Biochemist: The target is an HTH rpiR-type domain-containing protein from Bacillales, and the binder is a nanobody. Domains of this type usually belong to DNA-binding regulators of transcription. Here are the two starting sequences, each numbered sequentially along the chain shown rather than by an antibody scheme.
Target: MSICESIKKRFIRLSKGQRRVAQFVLNDPSIVTTKIAAEVGKIAGVSESTVIRFCYAMDFAGYSELQRRMKEDLAYQK
Starting binder: QVQLVESGGGLVQPGRSLRLSCAASGYTGRIDLAAWYRQAPGKQRELVASIILADYTIYADSVKGRFTISRDNGKNTVYLQMNSLKPEDTAVYYCNVGAGKYWGQGTQVTVSS

Here is the predicted structure of the unmutated complex.
Amino acid sequence: MSICESIKKRFIRLSKGQRRVAQFVLNDPSIVTTKIAAEVGKIAGVSESTVIRFCYAMDFAGYSELQRRMKEDLAYQK
Amino acid sequence: QVQLVESGGGLVQPGRSLRLSCAASGYTGRIDLAAWYRQAPGKQRELVASIILADYTIYADSVKGRFTISRDNGKNTVYLQMNSLKPEDTAVYYCNVGAGKYWGQGTQVTVSS
Repeated sequence: MSICESIKKRFIRLSKGQRRVAQFVLNDPSIVTTKIAAEVGKIAGVSESTVIRFCYAMDFAGYSELQRRMKEDLAYQK
Repeated sequence: QVQLVESGGGLVQPGRSLRLSCAASGYTGRIDLAAWYRQAPGKQRELVASIILADYTIYADSVKGRFTISRDNGKNTVYLQMNSLKPEDTAVYYCNVGAGKYWGQGTQVTVSS
């Protein structure tokens, strides 16, 4: 299951701020692979800690793990 | 094969409204994620509005309260209602379905006195 599919599956259980992060990521996954957590927060209009809590809600240890997993998924996309 | 066709663009005076449509022919299943982007000359393409699942929406700060994204799953069509248009809204508007997988060719919106 791809990261984007996982995000869609869990979407309704996320907090309002985490849903904003999720929706920006689903619209453009490359923001995760090219930007740091603070920049993603700025794009989504939420704090950096909301981005980090989003990662925890997705069962990642933090932003770096989300970033690594997304890079793997996008490199595997054809 | 999936084709996205935007329509509803045009030239209008400031303060007027336009409604953009995006018909997704050949798309199978429900449109779970859709978005409108825009690109003005000399600028990077930016997200304008997005809708996902049970109508969760996000908007760019510059369009909040003026634009409304919606969809009609019976017609596989996504809409962007644009009210109180400003010259700064002048751009080519693109619809996107399937998390960037399918893109339309764009429709021009020009807001000018």
How does the starting design sit?

Structural biologist: It lies mainly against the target's helices. In CDR1, the binder's L33 packs against the target's L26 and N27. In CDR2, S50 hydrogen-bonds to Q23 and N27, I52 and L53 lean on F11, Y56 covers F11, I12 and R19, and I58 meets Q23 and F24. Framework L47 also packs on F24. All of this is computed: the structures and the rankings express predicted interface quality, and no experiment stands behind them. This design is the first reference.

Biochemist: Take L33->S/S50->T, one mutation in CDR1 and one in CDR2.

Structural biologist: This candidate is inferior by the score, so the reference stays. L33 gives the target's L26 a greasy partner, and S50 bonds to Q23 and N27. With both changed, the model no longer settles on a placement. Polar S33 probably suits L26 less well, but the pair can't be separated.

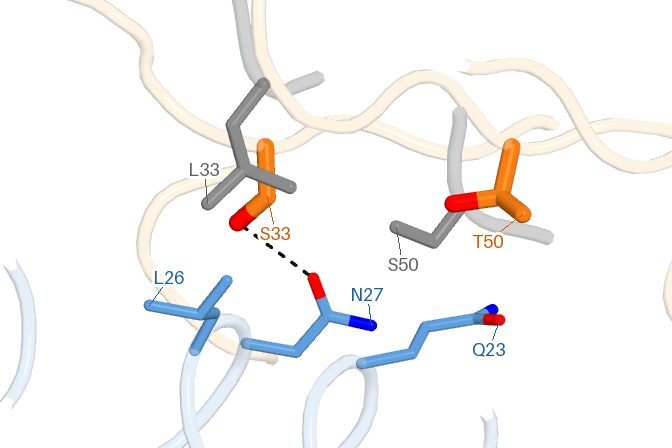
The mutations S50->T and L33->S near the target's Q23, L26 and N27, with the old side chains in gray, the new ones in orange and the target's residues in blue. The close-ups each come from a single predicted structure, whose polar contacts are dashed; the text counts only contacts that most of the models share.

Biochemist: Next, I52->V/Y56->V, both in CDR2.

Structural biologist: Inferior by the score, and the reference is kept. I52 packs on the target's F11 and Q23, while Y56 covers F11, I12 and R19 and bonds to Q23 through its backbone. Neither valine has a reliable modelled position. Both are smaller than what they replace, which may leave F11 less well covered.

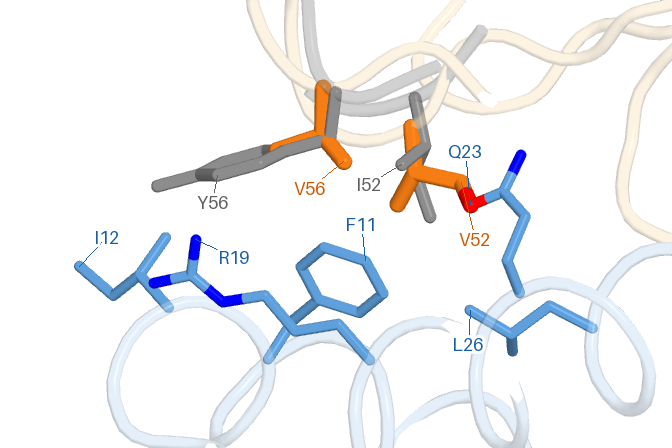
The mutations I52->V and Y56->V near the target's F11, I12, R19, Q23 and L26.

Biochemist: And S50->G/I51->T, neighbours in CDR2?

Structural biologist: By the score this one is inferior too, and the reference doesn't change. S50 bonds to the target's Q23 and N27, whereas I51 only grazes Q23. Glycine has no side chain to hydrogen-bond with, a likely part of the loss, though the new pose is too uncertain to read.

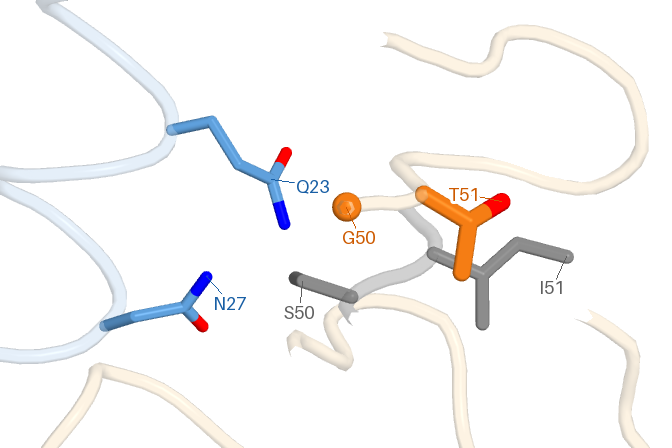
The mutations S50->G and I51->T near the target's Q23 and N27.

Biochemist: Now A35->Y/A99->S, in CDR1 and CDR3.

Structural biologist: This candidate is far superior by the score and becomes the new reference. A35 touches only the edge of the target's N27; Y35 packs on Q23 and N27 and hydrogen-bonds to their backbones. S99 makes only light contacts with L26, N27 and P29. Elsewhere, the binder's Y37 gains N27 and L33 gains K8, while S50 gives up part of its hold on Q23 and N27. The larger, polar tyrosine plausibly helps, but serine came with it.

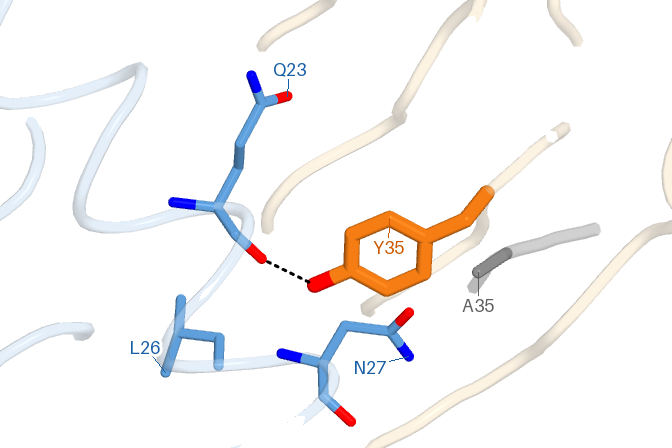
The mutation A35->Y near the target's Q23, L26 and N27.

Biochemist: On that reference, L33->F/Y56->W.

Structural biologist: Far inferior by the score, so the reference holds. L33 now packs on the target's K8 and L26, and Y56 on F11 and I12. The replacements are both bulky aromatics, and neither is placed with confidence. Extra size may be hard to fit here.

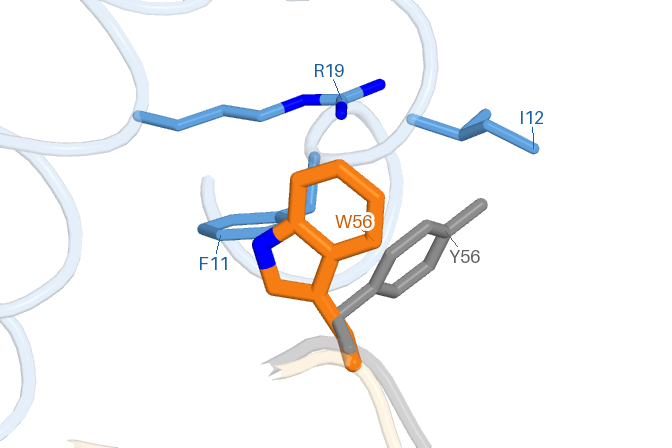
The mutation Y56->W, laid onto the earlier design's pose, near the target's F11, I12 and R19.

Biochemist: D32->W/N96->T, in CDR1 and CDR3?

Structural biologist: The score puts it far inferior, and the reference remains. D32 forms a salt bridge with the target's K8, and N96 hydrogen-bonds to N27. Tryptophan carries no charge to offer K8, which probably costs something. The modelled pose is too unsure to say what T96 does.

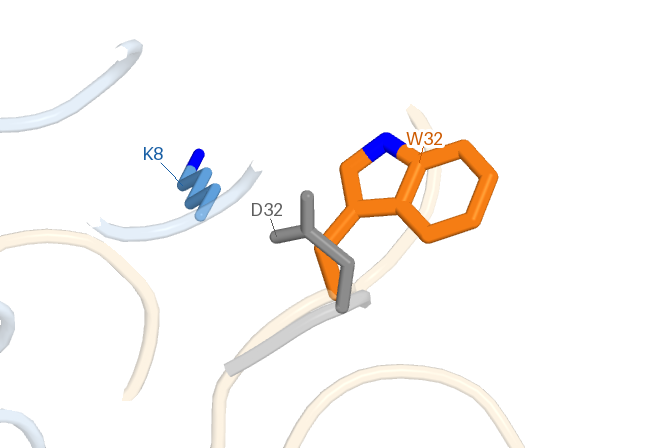
The mutation D32->W, laid onto the earlier design's pose, near the target's K8.

Biochemist: S99->K/G100->T, side by side in CDR3.

Structural biologist: Inferior by the score; the reference stays. Yet the contacts grow. K99 packs on the target's P29 and reaches Q77, and T100 bonds to N27, where S99 and G100 made only light contact. The contact list doesn't explain the drop.

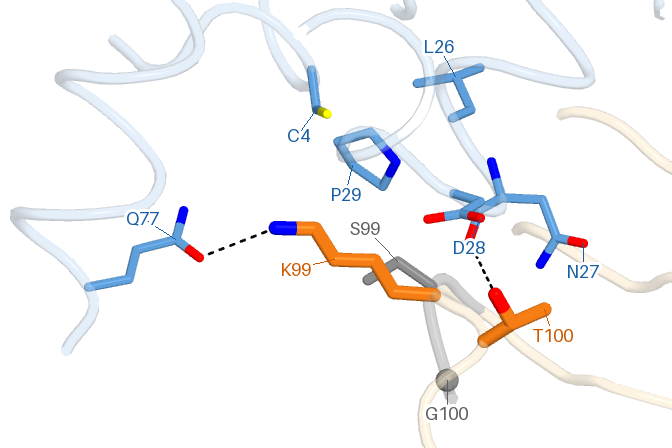
The mutations S99->K and G100->T near the target's C4, L26, N27, D28, P29 and Q77.

Biochemist: What about D32->L/Y56->I?

Structural biologist: Far inferior by the score, with no change of reference. The binder gives up D32, which pairs with the target's K8, and Y56, which packs on F11 and I12. Leucine can't make a salt bridge, a likely cost, and no dependable pose emerges for either new residue.

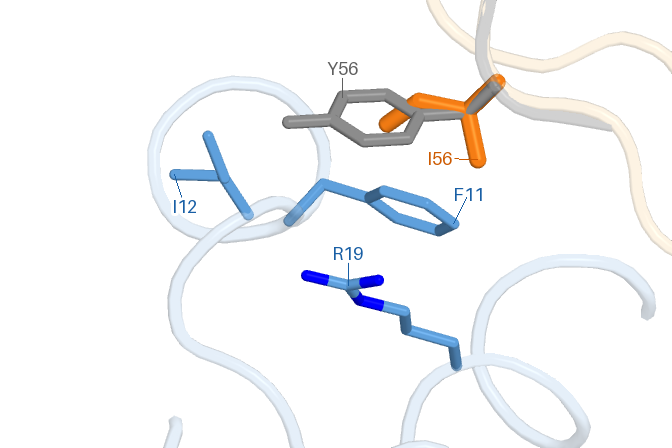
The mutation Y56->I, laid onto the earlier design's pose, near the target's F11, I12 and R19.

Biochemist: Y56->L/S99->R, then.

Structural biologist: This is far inferior by the score, and the reference carries on. Y56 packs on the target's F11 and I12; S99 only brushes L26, N27 and P29. The model is unsure where L56 and R99 go, so the contacts can't say which mutation hurts.

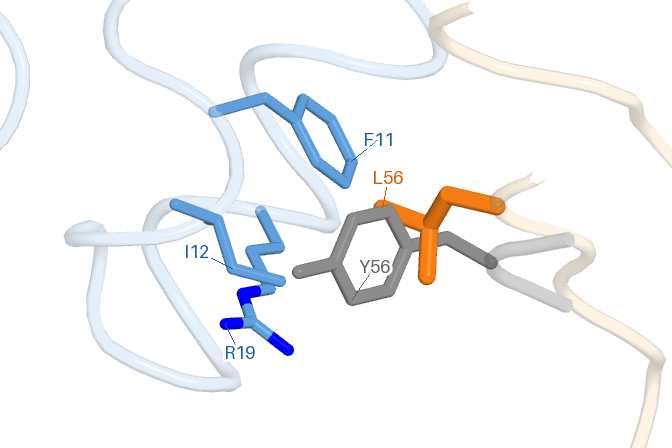
The mutation Y56->L near the target's F11, I12 and R19.

Biochemist: D32->Y/S50->G, in CDR1 and CDR2?

Structural biologist: By the score, far inferior; the reference is unchanged. The salt bridge from D32 to the target's K8 and the hydrogen bond from S50 to Q23 are both at stake. Tyrosine lacks the negative charge and glycine lacks the hydroxyl, so losing either bond could contribute. The pose itself is unreliable.

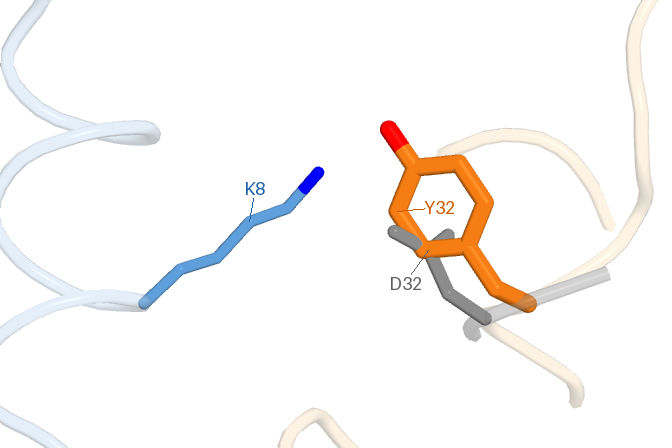
The mutation D32->Y, laid onto the earlier design's pose, near the target's K8.

Biochemist: L33->V/Y35->A, both in CDR1. The second restores the starting residue.

Structural biologist: It is far superior by the score and replaces the reference. The whole pose shifts. V33 packs on the target's L26 and N27, and A35 keeps only N27, without the tyrosine's hydrogen bonds. In return, the binder's R45 forms a salt bridge with D28, and S50 regains its packing and backbone bond to Q23. Smaller side chains may allow this closer fit, though the gain belongs to the pair.

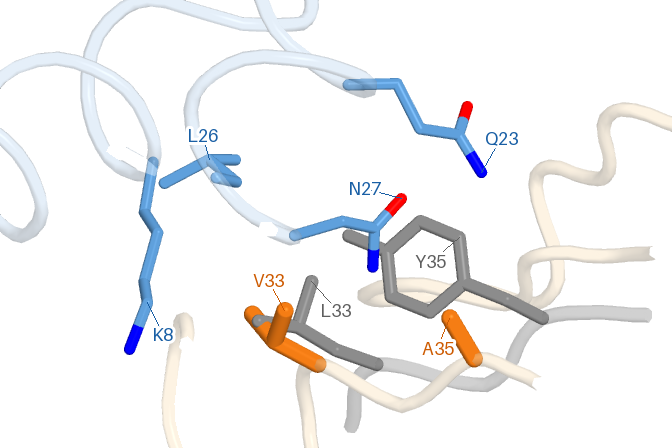
The mutations Y35->A and L33->V near the target's K8, Q23, L26 and N27.

Biochemist: I52->V/L53->A, adjacent in CDR2.

Structural biologist: Far inferior by the score, so the reference stands. V52 still packs on the target's F11 and Q23 and adds L26. L53 packs on K8 and F11, but A53 has no lasting contact. Alanine is probably too short to replace that greasy cover.

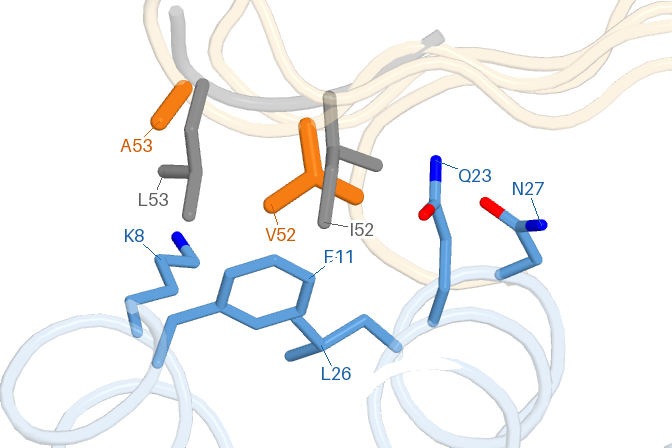
The mutations I52->V and L53->A near the target's K8, F11, Q23, L26 and N27.

Biochemist: I52->L/S99->A?

Structural biologist: The candidate is far inferior by the score and is dropped. I52 packs on the target's F11 and Q23, and S99 now hydrogen-bonds to the backbone of L26. Alanine's side chain can't make that bond, which may matter. The placement of both new residues is doubtful.

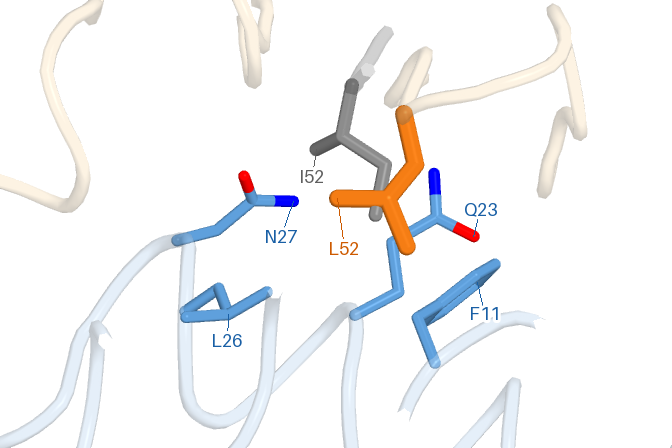
The mutation I52->L near the target's F11, Q23, L26 and N27.

Biochemist: S99->N/G100->R, again in CDR3.

Structural biologist: Far inferior by the score; the reference is retained. N99 keeps the bond to the backbone of the target's L26 and adds packing on C4. R100, however, loses the backbone pairing that G100 makes with N27. The binder's A35 also loses N27, and R45 loses D28. Arginine's bulk may be what disturbs this edge.

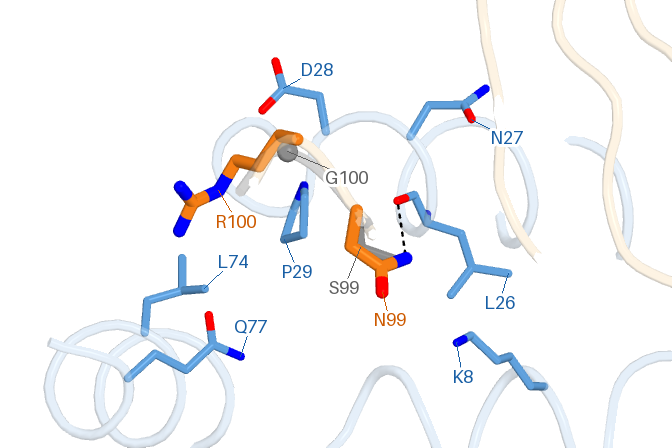
The mutations S99->N and G100->R near the target's K8, L26, N27, D28, P29, L74 and Q77.

Biochemist: L53->M/Y56->H, in CDR2.

Structural biologist: Also far inferior by the score, leaving the reference in place. M53 still packs on the target's K8 and F11, and H56 still packs on F11 and bonds to Q23 through its backbone. The listed contacts are the same before and after, so they don't account for the fall.

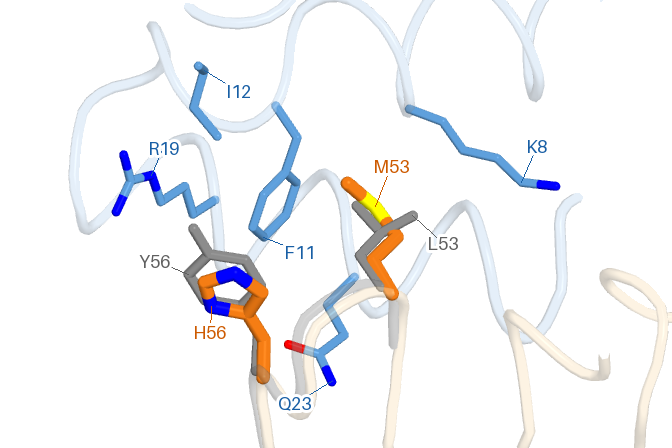
The mutations Y56->H and L53->M near the target's K8, F11, I12, R19 and Q23.

Biochemist: A54->K/S99->E, in CDR2 and CDR3.

Structural biologist: This one is superior by the score and becomes the reference. S99 bonds to the backbone of the target's L26; E99 instead packs on C4 and forms a salt bridge with K8, despite lying near the like-charged E5. K54, like A54, has no steady contact. S50 loses its backbone bond to Q23. The opposite charge facing K8 is the likeliest help, but the mutations aren't separated.

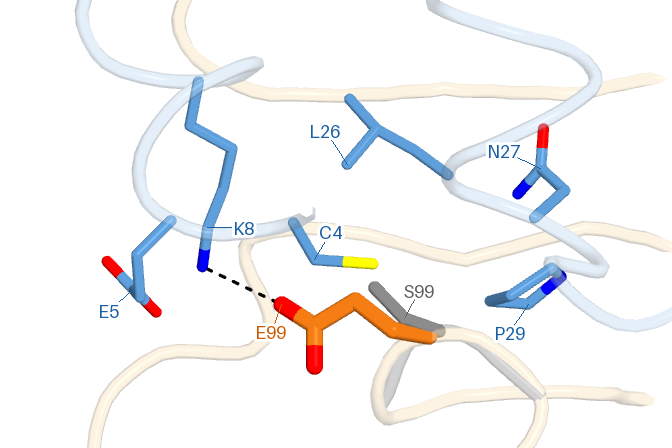
The mutation S99->E near the target's C4, E5, K8, L26, N27 and P29.

Biochemist: A35->V/I58->Q?

Structural biologist: Far inferior by the score, and the reference stays put. A35 packs on the target's N27, and I58 on R20, Q23 and F24. Polar glutamine is probably a poorer partner for F24 than isoleucine, but the model gives no trustworthy pose.

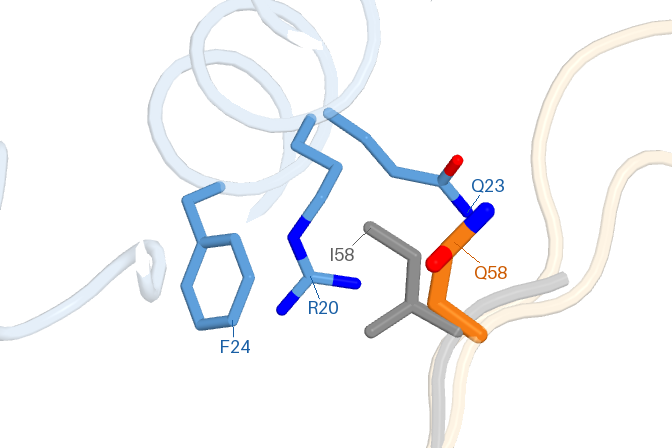
The mutation I58->Q, laid onto the earlier design's pose, near the target's R20, Q23 and F24.

Biochemist: D32->L/L53->F, in CDR1 and CDR2.

Structural biologist: It is far inferior by the score, so the reference survives. F53 keeps L53's packing on the target's K8 and F11, and E99 gains L26. D32 only skims K8 in this reference, and L32 finds no steady contact. Losing a negative charge near K8 may count, but the contacts look too similar for so large a drop.

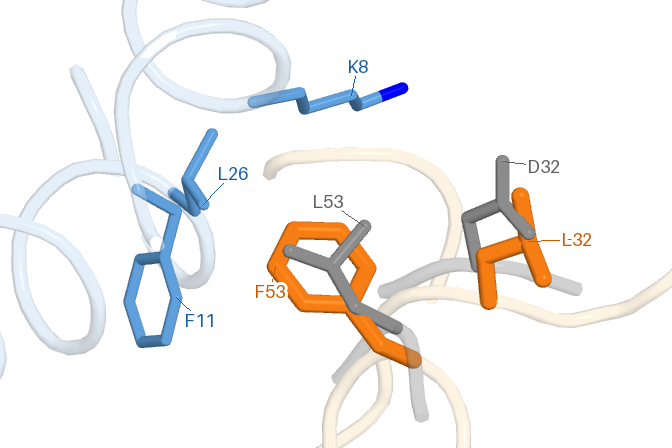
The mutations L53->F and D32->L near the target's K8, F11 and L26.

Biochemist: And I51->V/Y56->E, both in CDR2?

Structural biologist: Inferior by the score; the reference is kept. V51 grazes the target's Q23 as I51 does, and E56 keeps the packing on F11 and the backbone bond to Q23. S50 and E99 even gain contacts. A charged side chain against greasy F11 is a plausible weakness, though the contacts don't show it.

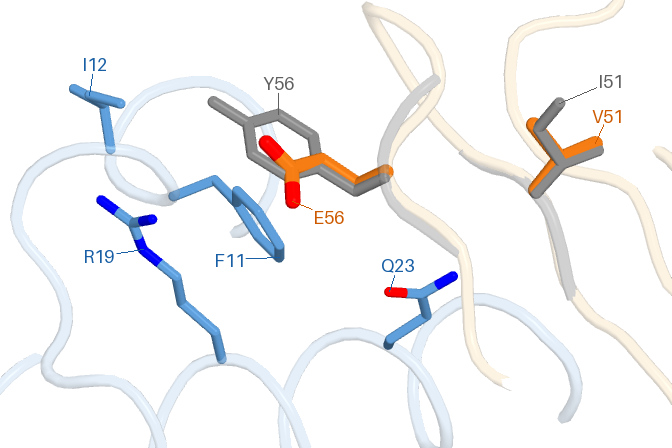
The mutations Y56->E and I51->V near the target's F11, I12, R19 and Q23.

Biochemist: Which design stands at the end?

Structural biologist: The one carrying A54->K/S99->E. Against the starting design it differs by L33->V/A54->K/A99->E, and it is far superior by the score, with a confidently predicted interface.
Final binder: QVQLVESGGGLVQPGRSLRLSCAASGYTGRIDVAAWYRQAPGKQRELVASIILKDYTIYADSVKGRFTISRDNGKNTVYLQMNSLKPEDTAVYYCNVGEGKYWGQGTQVTVSS

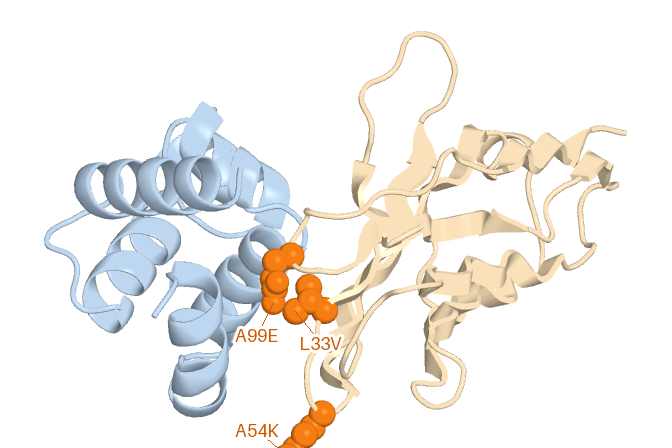
The whole final complex, with the target in pale blue, the binder in pale orange and the side chains that differ from the start as orange spheres.

Biochemist: So what does this target want from a binder?

Structural biologist: The predictions favor a greasy CDR2 surface over the target's F11 and F24: isoleucine at 52 and 58, leucine at 53 and tyrosine at 56. Every replacement tried there sits in a losing pair. At 56 those include aliphatic, aromatic and acidic residues, so no single property explains the preference for tyrosine.

Beside that surface, S50 supplies a small polar side chain for Q23 and N27; threonine and glycine both appear only in losing pairs. In CDR1, valine at 33 suits L26 and N27 in the final design, while serine and phenylalanine fare badly in their pairs. Position 35 depends on its surroundings: tyrosine arrives with one large gain, and the return to alanine with another.

Near K8, negative charge looks useful. E99 makes a salt bridge there, and replacing D32 with tryptophan, tyrosine or leucine always accompanies a loss. At 99, lysine, arginine, alanine and asparagine also lose in their pairs. Glycine at 100 seems best left alone, since threonine and arginine both fall short. K54 touches nothing steadily, so it teaches little.

The caution is that every candidate changes two residues at once, so these are leanings rather than proofs for single positions. Contacts alone can mislead as well: several candidates keep or add them and still rank lower.